Q: How does a nanobody grip a helical surface where greasy leucines, isoleucines and methionines lie among charged lysines? The target is a TACO1/YebC-like N-terminal domain-containing protein from Flavobacteriales.

Target: MGRAFEFRKARKLKRWSTMAKTFTRIGKDIVVAVKEGGPNPESNSRLRAIIQNAKSANMPKENILRAIKNASEKIMIILKKLLLKVMDRME

Starting nanobody: QVQLQESGGGSVQAGGSLTLSCAASGYTFSDYAMGWFRQAPGKENEGVAAIGPRNGLTTYADSVKGRFTISRDNAKDTVYLRMNSLKPEDTAIYYCASGRFRGLSPATIDYWGQGTQVTVSS

Backbone model:
Amino acid sequence: MGRAFEFRKARKLKRWSTMAKTFTRIGKDIVVAVKEGGPNPESNSRLRAIIQNAKSANMPKENILRAIKNASEKIMIILKKLLLKVMDRME
Amino acid sequence: QVQLQESGGGSVQAGGSLTLSCAASGYTFSDYAMGWFRQAPGKENEGVAAIGPRNGLTTYADSVKGRFTISRDNAKDTVYLRMNSLKPEDTAIYYCASGRFRGLSPATIDYWGQGTQVTVSS
């Protein structure tokens, strides 16, 4: 392996790591935004802003849509669990 | 001071309709999930319907699916429960509740209303 090849390989791996960290952070931000404002960007300004950040970071459209869908599924589970709460704190 | 005030309860014949309202004050209403719960005499309380923050998702207890609709008006800080095709089994005190949906934390119920009576007669 030549020295130039080793240098290009190291730069490629660094860019992949940075991209993966960025996409992971965007995914977490989507979950928070969906949990607090719902999955519809037209009614959720925080989610709209995160979608723009994702586009600027070259996150594939399919990954953005999947992240929103997955967040919605998580929120539905939380809502269903909310209905199971007992009213033991009634005054 | 957070306050949740239910209204719209009353007596209705079986098969009738009624809409409950819950007016919220003292906090940022749109950031909270809202729920309706009920307790009939001699029974455990039961979750009826819930709606997520803002234009959030809705879910219902199986016993009321297709008959009840939860909605919210964030401009009026109000959540509604539209009840159709009412049955005597729906007779209960109905309570509005507000829960925190912040970050990735599990939802908790932070605030409860005082309740409004719904009575459905045969």
């Amino acid at each position: 392996m030549g020295r130039a090849f080793e240098f290009r390989k190291a730069r490629k791996l660094k860019r992949w790591s940075t991209m993966a960290k960025t996409f992971t952070r965007i995914g977490k931000d989507i979950v928070v935004a969906v949990k607090e404002g719902g999955p519809n960007p037209e009614s959720n300004s925080r989610l709209r802003a995160i979608i723009q950040n994702a586009k600027s970071a070259n996150m594939p459209k399919e990954n953005i849509l999947r992240a929103i869908k997955n967040a919605s599924e998580k929120i539905m589970i939380i809502l269903k669990k909310l209905l199971l709460k007992v009213m033991d704190r009634m005054e | 001071q957070v306050q949740l005030q239910e209204s719209g309860g009353g007596s209705v014949q079986a098969g009738g309709s009624l809409t409950l309202s819950c007016a919220a004050s003292g906090y940022t209403f749109s950031d909270y999930a809202m729920g309706w719960f009920r307790q009939a005499p001699g029974k455990e309380n039961e979750g009826v319907a819930a709606i997520g923050p803002r234009n959030g998702l809705t879910t219902y207890a199986d016993s009321v699916k297709g008959r009840f609709t939860i909605s919210r008006d964030n401009a009026k800080d109000t959540v509604y429960l539209r009840m159709n095709s009412l049955k005597p089994e729906d007779t209960a005190i109905y309570y509005c509740a507000s829960g925190r949906f912040r970050g990735l934390s599990p939802a908790t119920i932070d605030y409860w209303g005082q309740g409004t009576q719904v009575t459905v007669s045969s």

A: In principle, it covers the nonpolar side chains while leaving polar groups a partner or access to water. Every structure and binding outcome here is computed, not measured. Numbering runs sequentially along each chain, without an antibody scheme, and all substitutions are in the binder.

Q: The first step combines Ala50 to Ser, Phe101 to Trp and Gly103 to Glu. Ala50 touches target Leu83, Phe101 meets target Lys35, Ile78 and Leu79, and Gly103's backbone hydrogen-bonds to that lysine. Is the binder predicted to become less effective?

A: Yes, far less, and no reliable pose emerges. Added bulk or polarity may disrupt the fit, but no single substitution can be blamed.

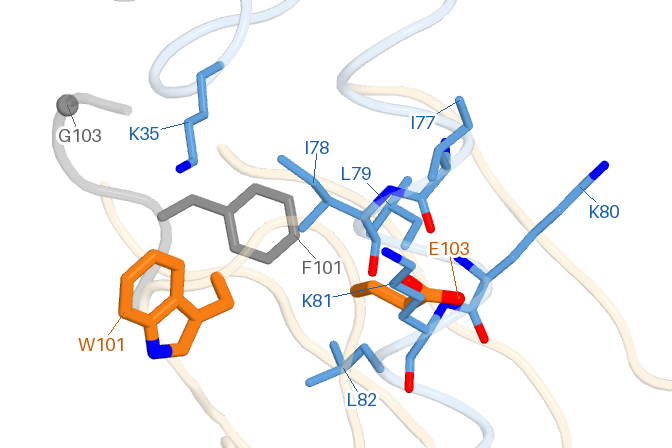
Phe101 to Trp and Gly103 to Glu, overlaid on the earlier pose near target Lys35, Ile78 and Leu79, with old side chains gray, new ones orange and target residues blue. The close-ups each come from a single predicted structure, whose polar contacts are dashed; the text follows the consensus of the predictions, so the two can differ.

Q: Ser105 hydrogen-bonds through its backbone to target Lys35. Is predicted binding impaired by Ser105 to Thr?

A: No, it's preserved. Thr105 has no steady target contact, so that bond seems dispensable. The starting design remains the running best.

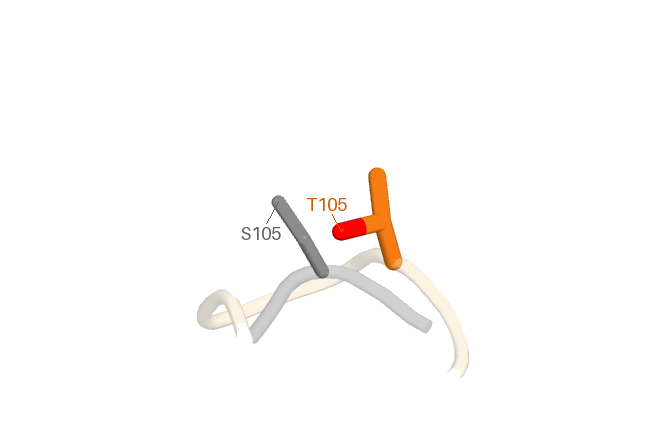
Ser105 to Thr, with the old binder overlaid on the new pose and no target residue near enough to draw.

Q: Thr58 only grazes target Met76 and Leu79. Would the binder bind better or worse after Thr58 to Trp?

A: Better, by prediction, and this becomes the running best. Trp58 still only grazes the same pair, so the contacts don't explain the gain.

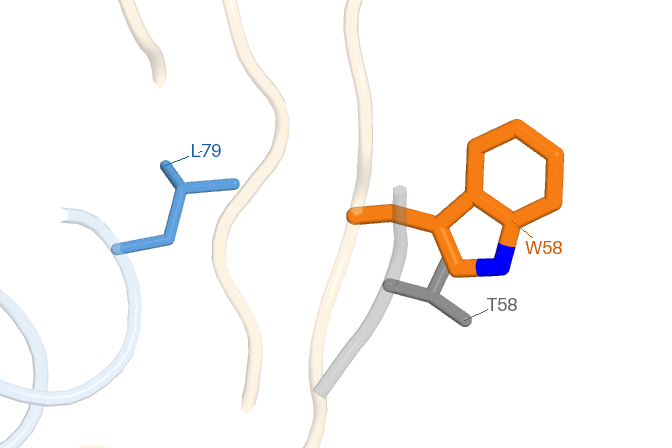
Thr58 to Trp beside target Leu79.

Q: Next come Gly52 to Thr, Pro53 to Tyr and Leu57 to Thr. Gly52 brushes target Leu79, Pro53 skims target Lys35 through Gly37, and Leu57 rests on target Pro39, Ser72 and Ile75. Do these make the binder less effective in the model?

A: Yes, less effective. Thr52 and Thr57 hydrogen-bond to the target backbone at Lys35 and Val34 respectively, and Tyr53 lies against that lysine. Position 57 loses target Pro39 and Ser72, perhaps outweighing the new bonds, though the effects can't be separated.

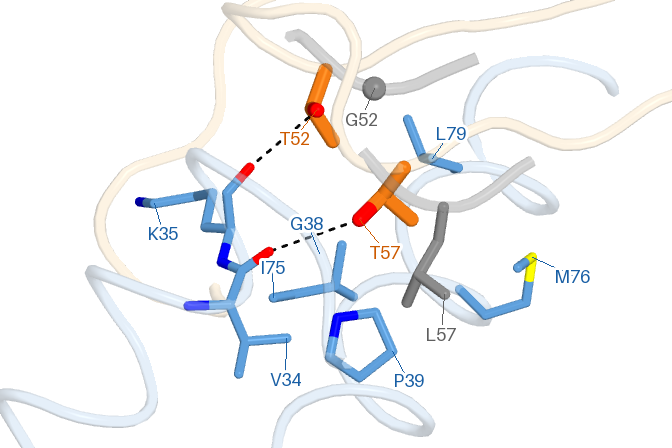
Leu57 to Thr and Gly52 to Thr near target Val34, Lys35, Ile75 and Leu79.

Q: Is modelled binding impaired by Leu57 to Trp alone, at that same patch of target Pro39, Ser72 and Ile75?

A: Yes, severely, with no trustworthy pose. The large, rigid indole probably cannot fit where leucine does.

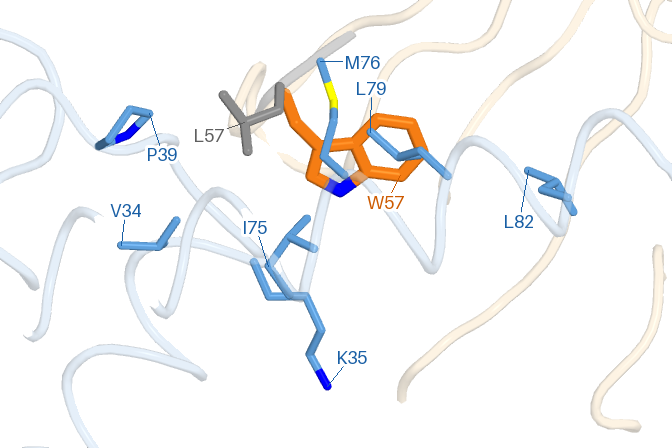
Leu57 to Trp, overlaid on the earlier pose near target Val34, Pro39 and Ile75.

Q: Thr59 touches target Met76, Leu79, Lys80 and Leu83, while Phe101 and Gly103 keep their original partners around target Lys35. Would binding be better or worse after Thr59 to Asn, Phe101 to Glu and Gly103 to Tyr?

A: Far worse, the prediction says, and the pose is uncertain. Burying a carboxylate against target Ile78 and Leu79 could be costly, but either other substitution might contribute.

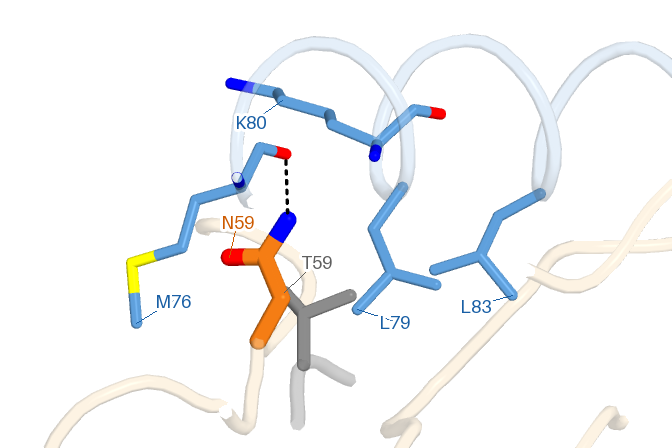
Thr59 to Asn near target Met76, Leu79, Lys80 and Leu83.

Q: Gly52 and Pro53 touch the target only lightly, while Ile109 leans on target Leu82 and Lys85. Do Gly52 to Gln, Pro53 to Leu and Ile109 to Val lower the binder's predicted effectiveness?

A: Yes, greatly, and no convincing pose remains. Valine may cover target Leu82 less well, or glutamine may disturb CDR2; this step cannot tell.

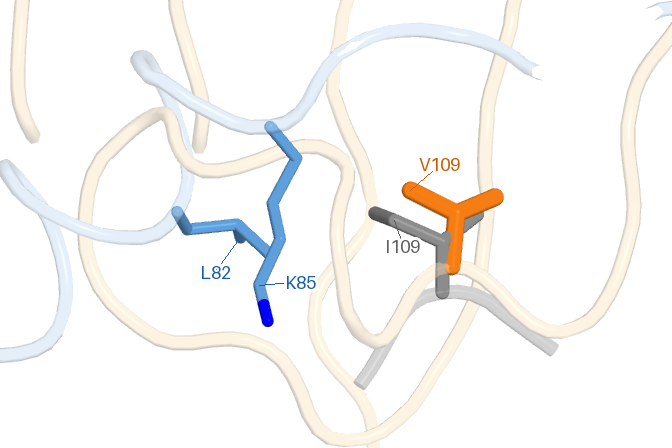
Ile109 to Val, overlaid on the earlier pose near target Leu82 and Lys85.

Q: Ile51 just reaches target Leu79, Leu57 sits at target Pro39, Ser72 and Ile75, and Phe101 covers target Lys35, Ile78 and Leu79. Is computed binding impaired by Ile51 to Leu, Leu57 to His and Phe101 to Val?

A: Yes, impaired. Leu51 stays marginal, His57 hydrogen-bonds to target Ser72 but leaves Pro39, and Val101 keeps target Ile78 but loses Leu79. Reduced nonpolar coverage is a plausible shared cause.

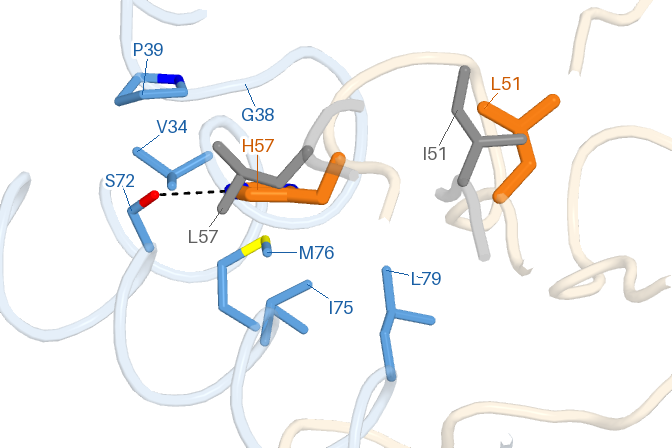
Leu57 to His and Ile51 to Leu near target Pro39, Ser72 and Leu79.

Q: Pro53 skims target Lys35, Glu36 and Gly37. Would the binder fare better or worse after Pro53 to Leu alone?

A: Neither; predicted binding is similar. Leu53 settles against target Glu36 without evident benefit. The earlier collapse involving this substitution therefore probably owes more to Gln52, Val109 or the combination.

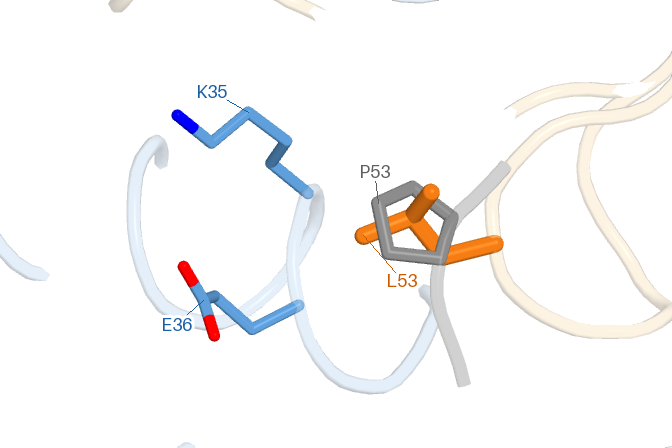
Pro53 to Leu beside target Lys35 and Glu36.

Q: Ala107 lies at the fringe of target Ile78, Leu82 and Lys85. Does Ala107 to Ser render the binder less effective?

A: No, it is predicted to be about equally effective. Ser107's backbone hydrogen-bonds to target Lys85, and another small residue seems easily accommodated.

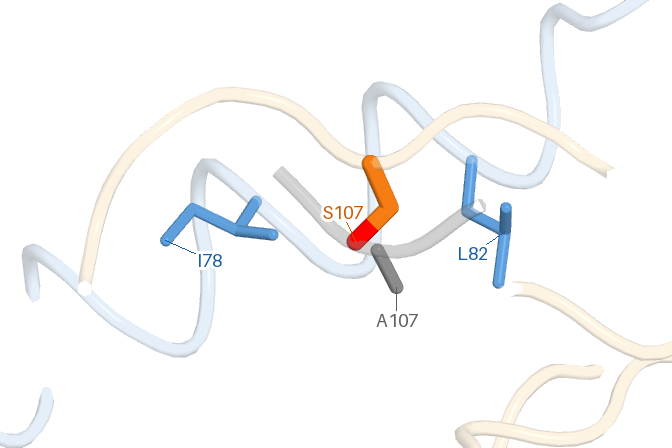
Ala107 to Ser near target Ile78 and Leu82.

Q: Leu104 rests on target Val31. Is binding impaired by Leu104 to Met?

A: No, it's preserved in the model. Met104 keeps target Val31 and also reaches Lys74, suggesting that either nonpolar chain serves.

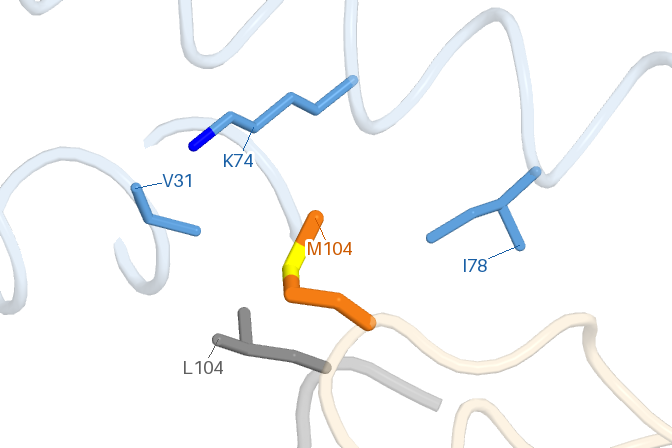
Leu104 to Met near target Val31, Lys74 and Ile78.

Q: Thr59 nestles among target Met76, Leu79, Lys80 and Leu83. Would binding be better or worse after Thr59 to Ile?

A: Neither, it is expected to be similar. Ile59 keeps the same partners. Both side chains branch at the beta carbon, so shape may matter more than the hydroxyl.

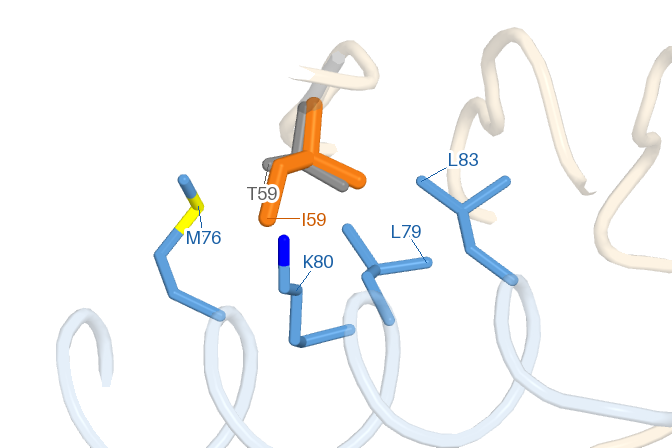
Thr59 to Ile among target Met76, Leu79, Lys80 and Leu83.

Q: Gly56 passes lightly over target Glu36, Gly37 and Gly38. Does Gly56 to Tyr make the binder less effective?

A: Yes, according to the prediction. Tyr56 hydrogen-bonds to the target backbone at Val34 and Lys35 and spreads over the following loop, but binder Leu57 loses target Pro39. The ring may displace its neighbor, or CDR2 may need glycine's flexibility.

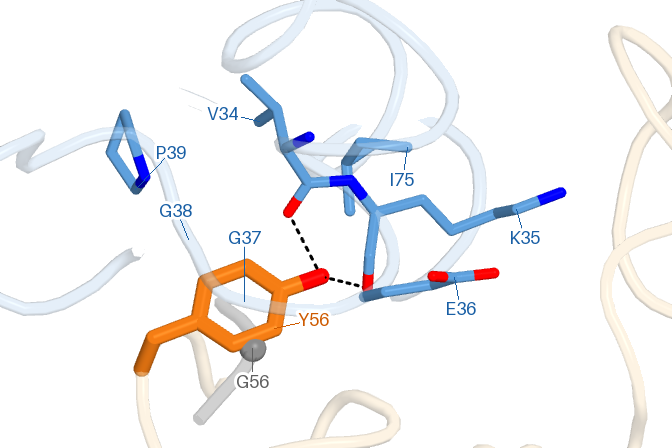
Gly56 to Tyr near target Val34, Lys35, Gly37 and Pro39.

Q: Is predicted binding impaired by Thr59 to Ser, where threonine contacts target Met76, Leu79, Lys80 and Leu83?

A: Yes, impaired. Ser59 retains only target Leu79. Serine keeps the hydroxyl but lacks the branch, supporting the inference that this position needs to fill space.

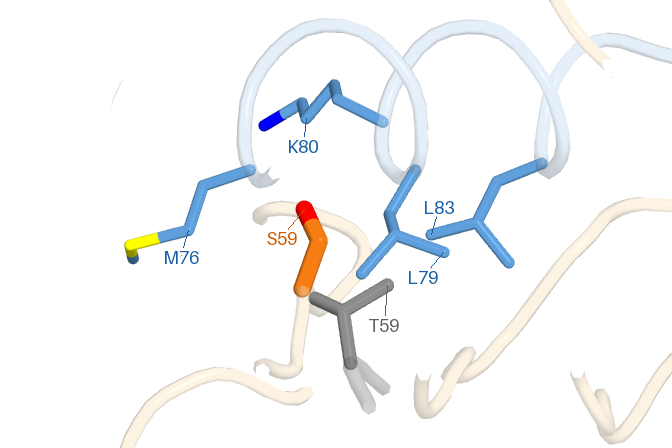
Thr59 to Ser near target Met76, Leu79, Lys80 and Leu83.

Q: Pro106 makes only glancing contact with target Ile78. Would the binder bind better or worse after Pro106 to Ser?

A: Better in the model, so it joins Trp58 in the running best. Ser106 itself stays marginal, but the backbones of binder Ser105 and Ala107 now hydrogen-bond to target Lys81 and Lys85 respectively, and Ala107 meets target Leu82. Removing proline's ring may let CDR3 settle closer.

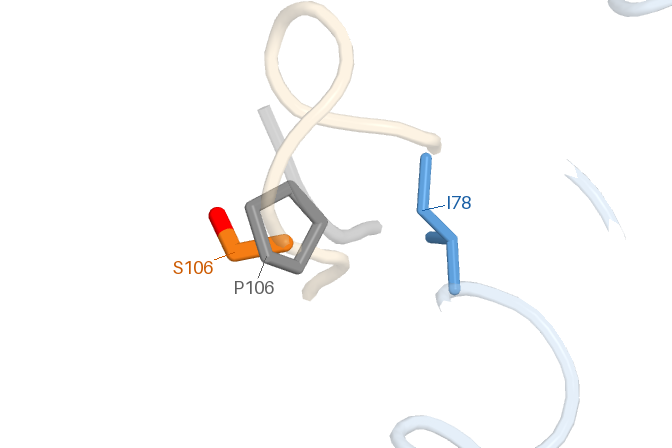
Pro106 to Ser beside target Ile78.

Q: Gly52 brushes target Leu79, Pro53 now touches target Glu36, and Gly99 has no steady partner. Do Gly52 to Ile, Pro53 to Arg and Gly99 to Leu render the binder less effective?

A: No, more effective by prediction, and all three enter the running best. Ile52 meets target Gly37, Arg53 forms a salt bridge with target Glu36, and Leu99 covers target Leu82. Framework contacts shift too. Charge pairing and nonpolar burial may both help, but no substitution earns the credit alone.

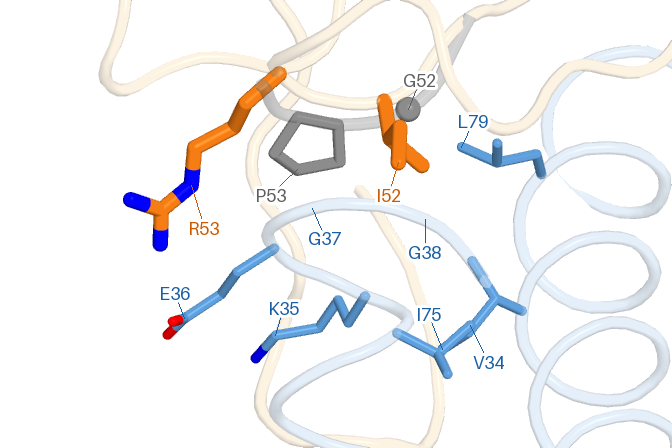
Gly52 to Ile and Pro53 to Arg near target Glu36, Gly37 and Leu79.

Q: Ala107 now grazes target Ile78 and Leu82. Is binding impaired by Ala107 to Phe?

A: Yes, the model finds it impaired. Phe107 presses on target Ile78, Lys81 and Leu82, while binder Phe37 loses target Leu83. Since serine is tolerated here in an earlier design, the ring's bulk may be shifting the fit.

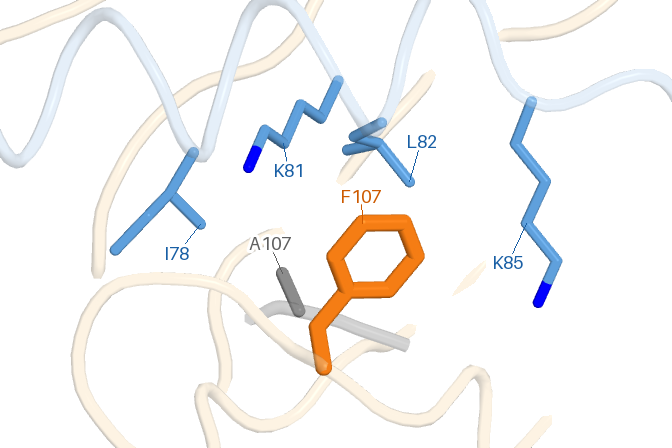
Ala107 to Phe near target Ile78, Lys81 and Leu82.

Q: Which design is best overall?

A: The one carrying Ile52, Arg53, Trp58, Leu99 and Ser106. Its modelled interface is confident, and it is predicted to bind far better than the start.

Final nanobody: QVQLQESGGGSVQAGGSLTLSCAASGYTFSDYAMGWFRQAPGKENEGVAAIIRRNGLWTYADSVKGRFTISRDNAKDTVYLRMNSLKPEDTAIYYCASLRFRGLSSATIDYWGQGTQVTVSS

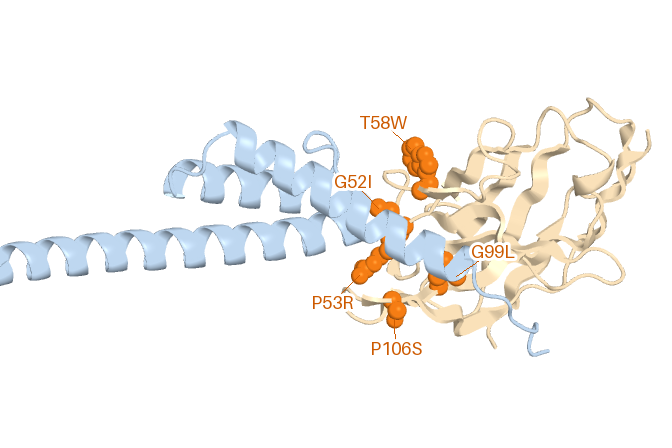
The whole final complex, with the target pale blue, the binder pale orange and side chains differing from the start as orange spheres.

Q: What does this target want from a binder?

A: The predictions favor nonpolar coverage of the target helix from Ile75 to Leu83, supplied by binder Phe37, Ala50, Leu57, Leu99, Phe101 and Ile109. Position 57 suits leucine, which also reaches target Pro39; 59 suits branched threonine or isoleucine; and 104 takes leucine or methionine against target Val31.

Around that core, the best model pairs binder Arg53 with target Glu36 and binder Asp62 with target Lys80, though neither salt bridge is tested alone. The predictions also favor serine over proline at binder position 106 and, for unclear reasons, tryptophan at 58.

They disfavor large rings at binder positions 56, 57 and 107, and serine at 59. Every variant replacing Phe101 fares worse, though always alongside other substitutions. Extra contacts or hydrogen bonds are not enough by themselves, especially where existing nonpolar packing is lost.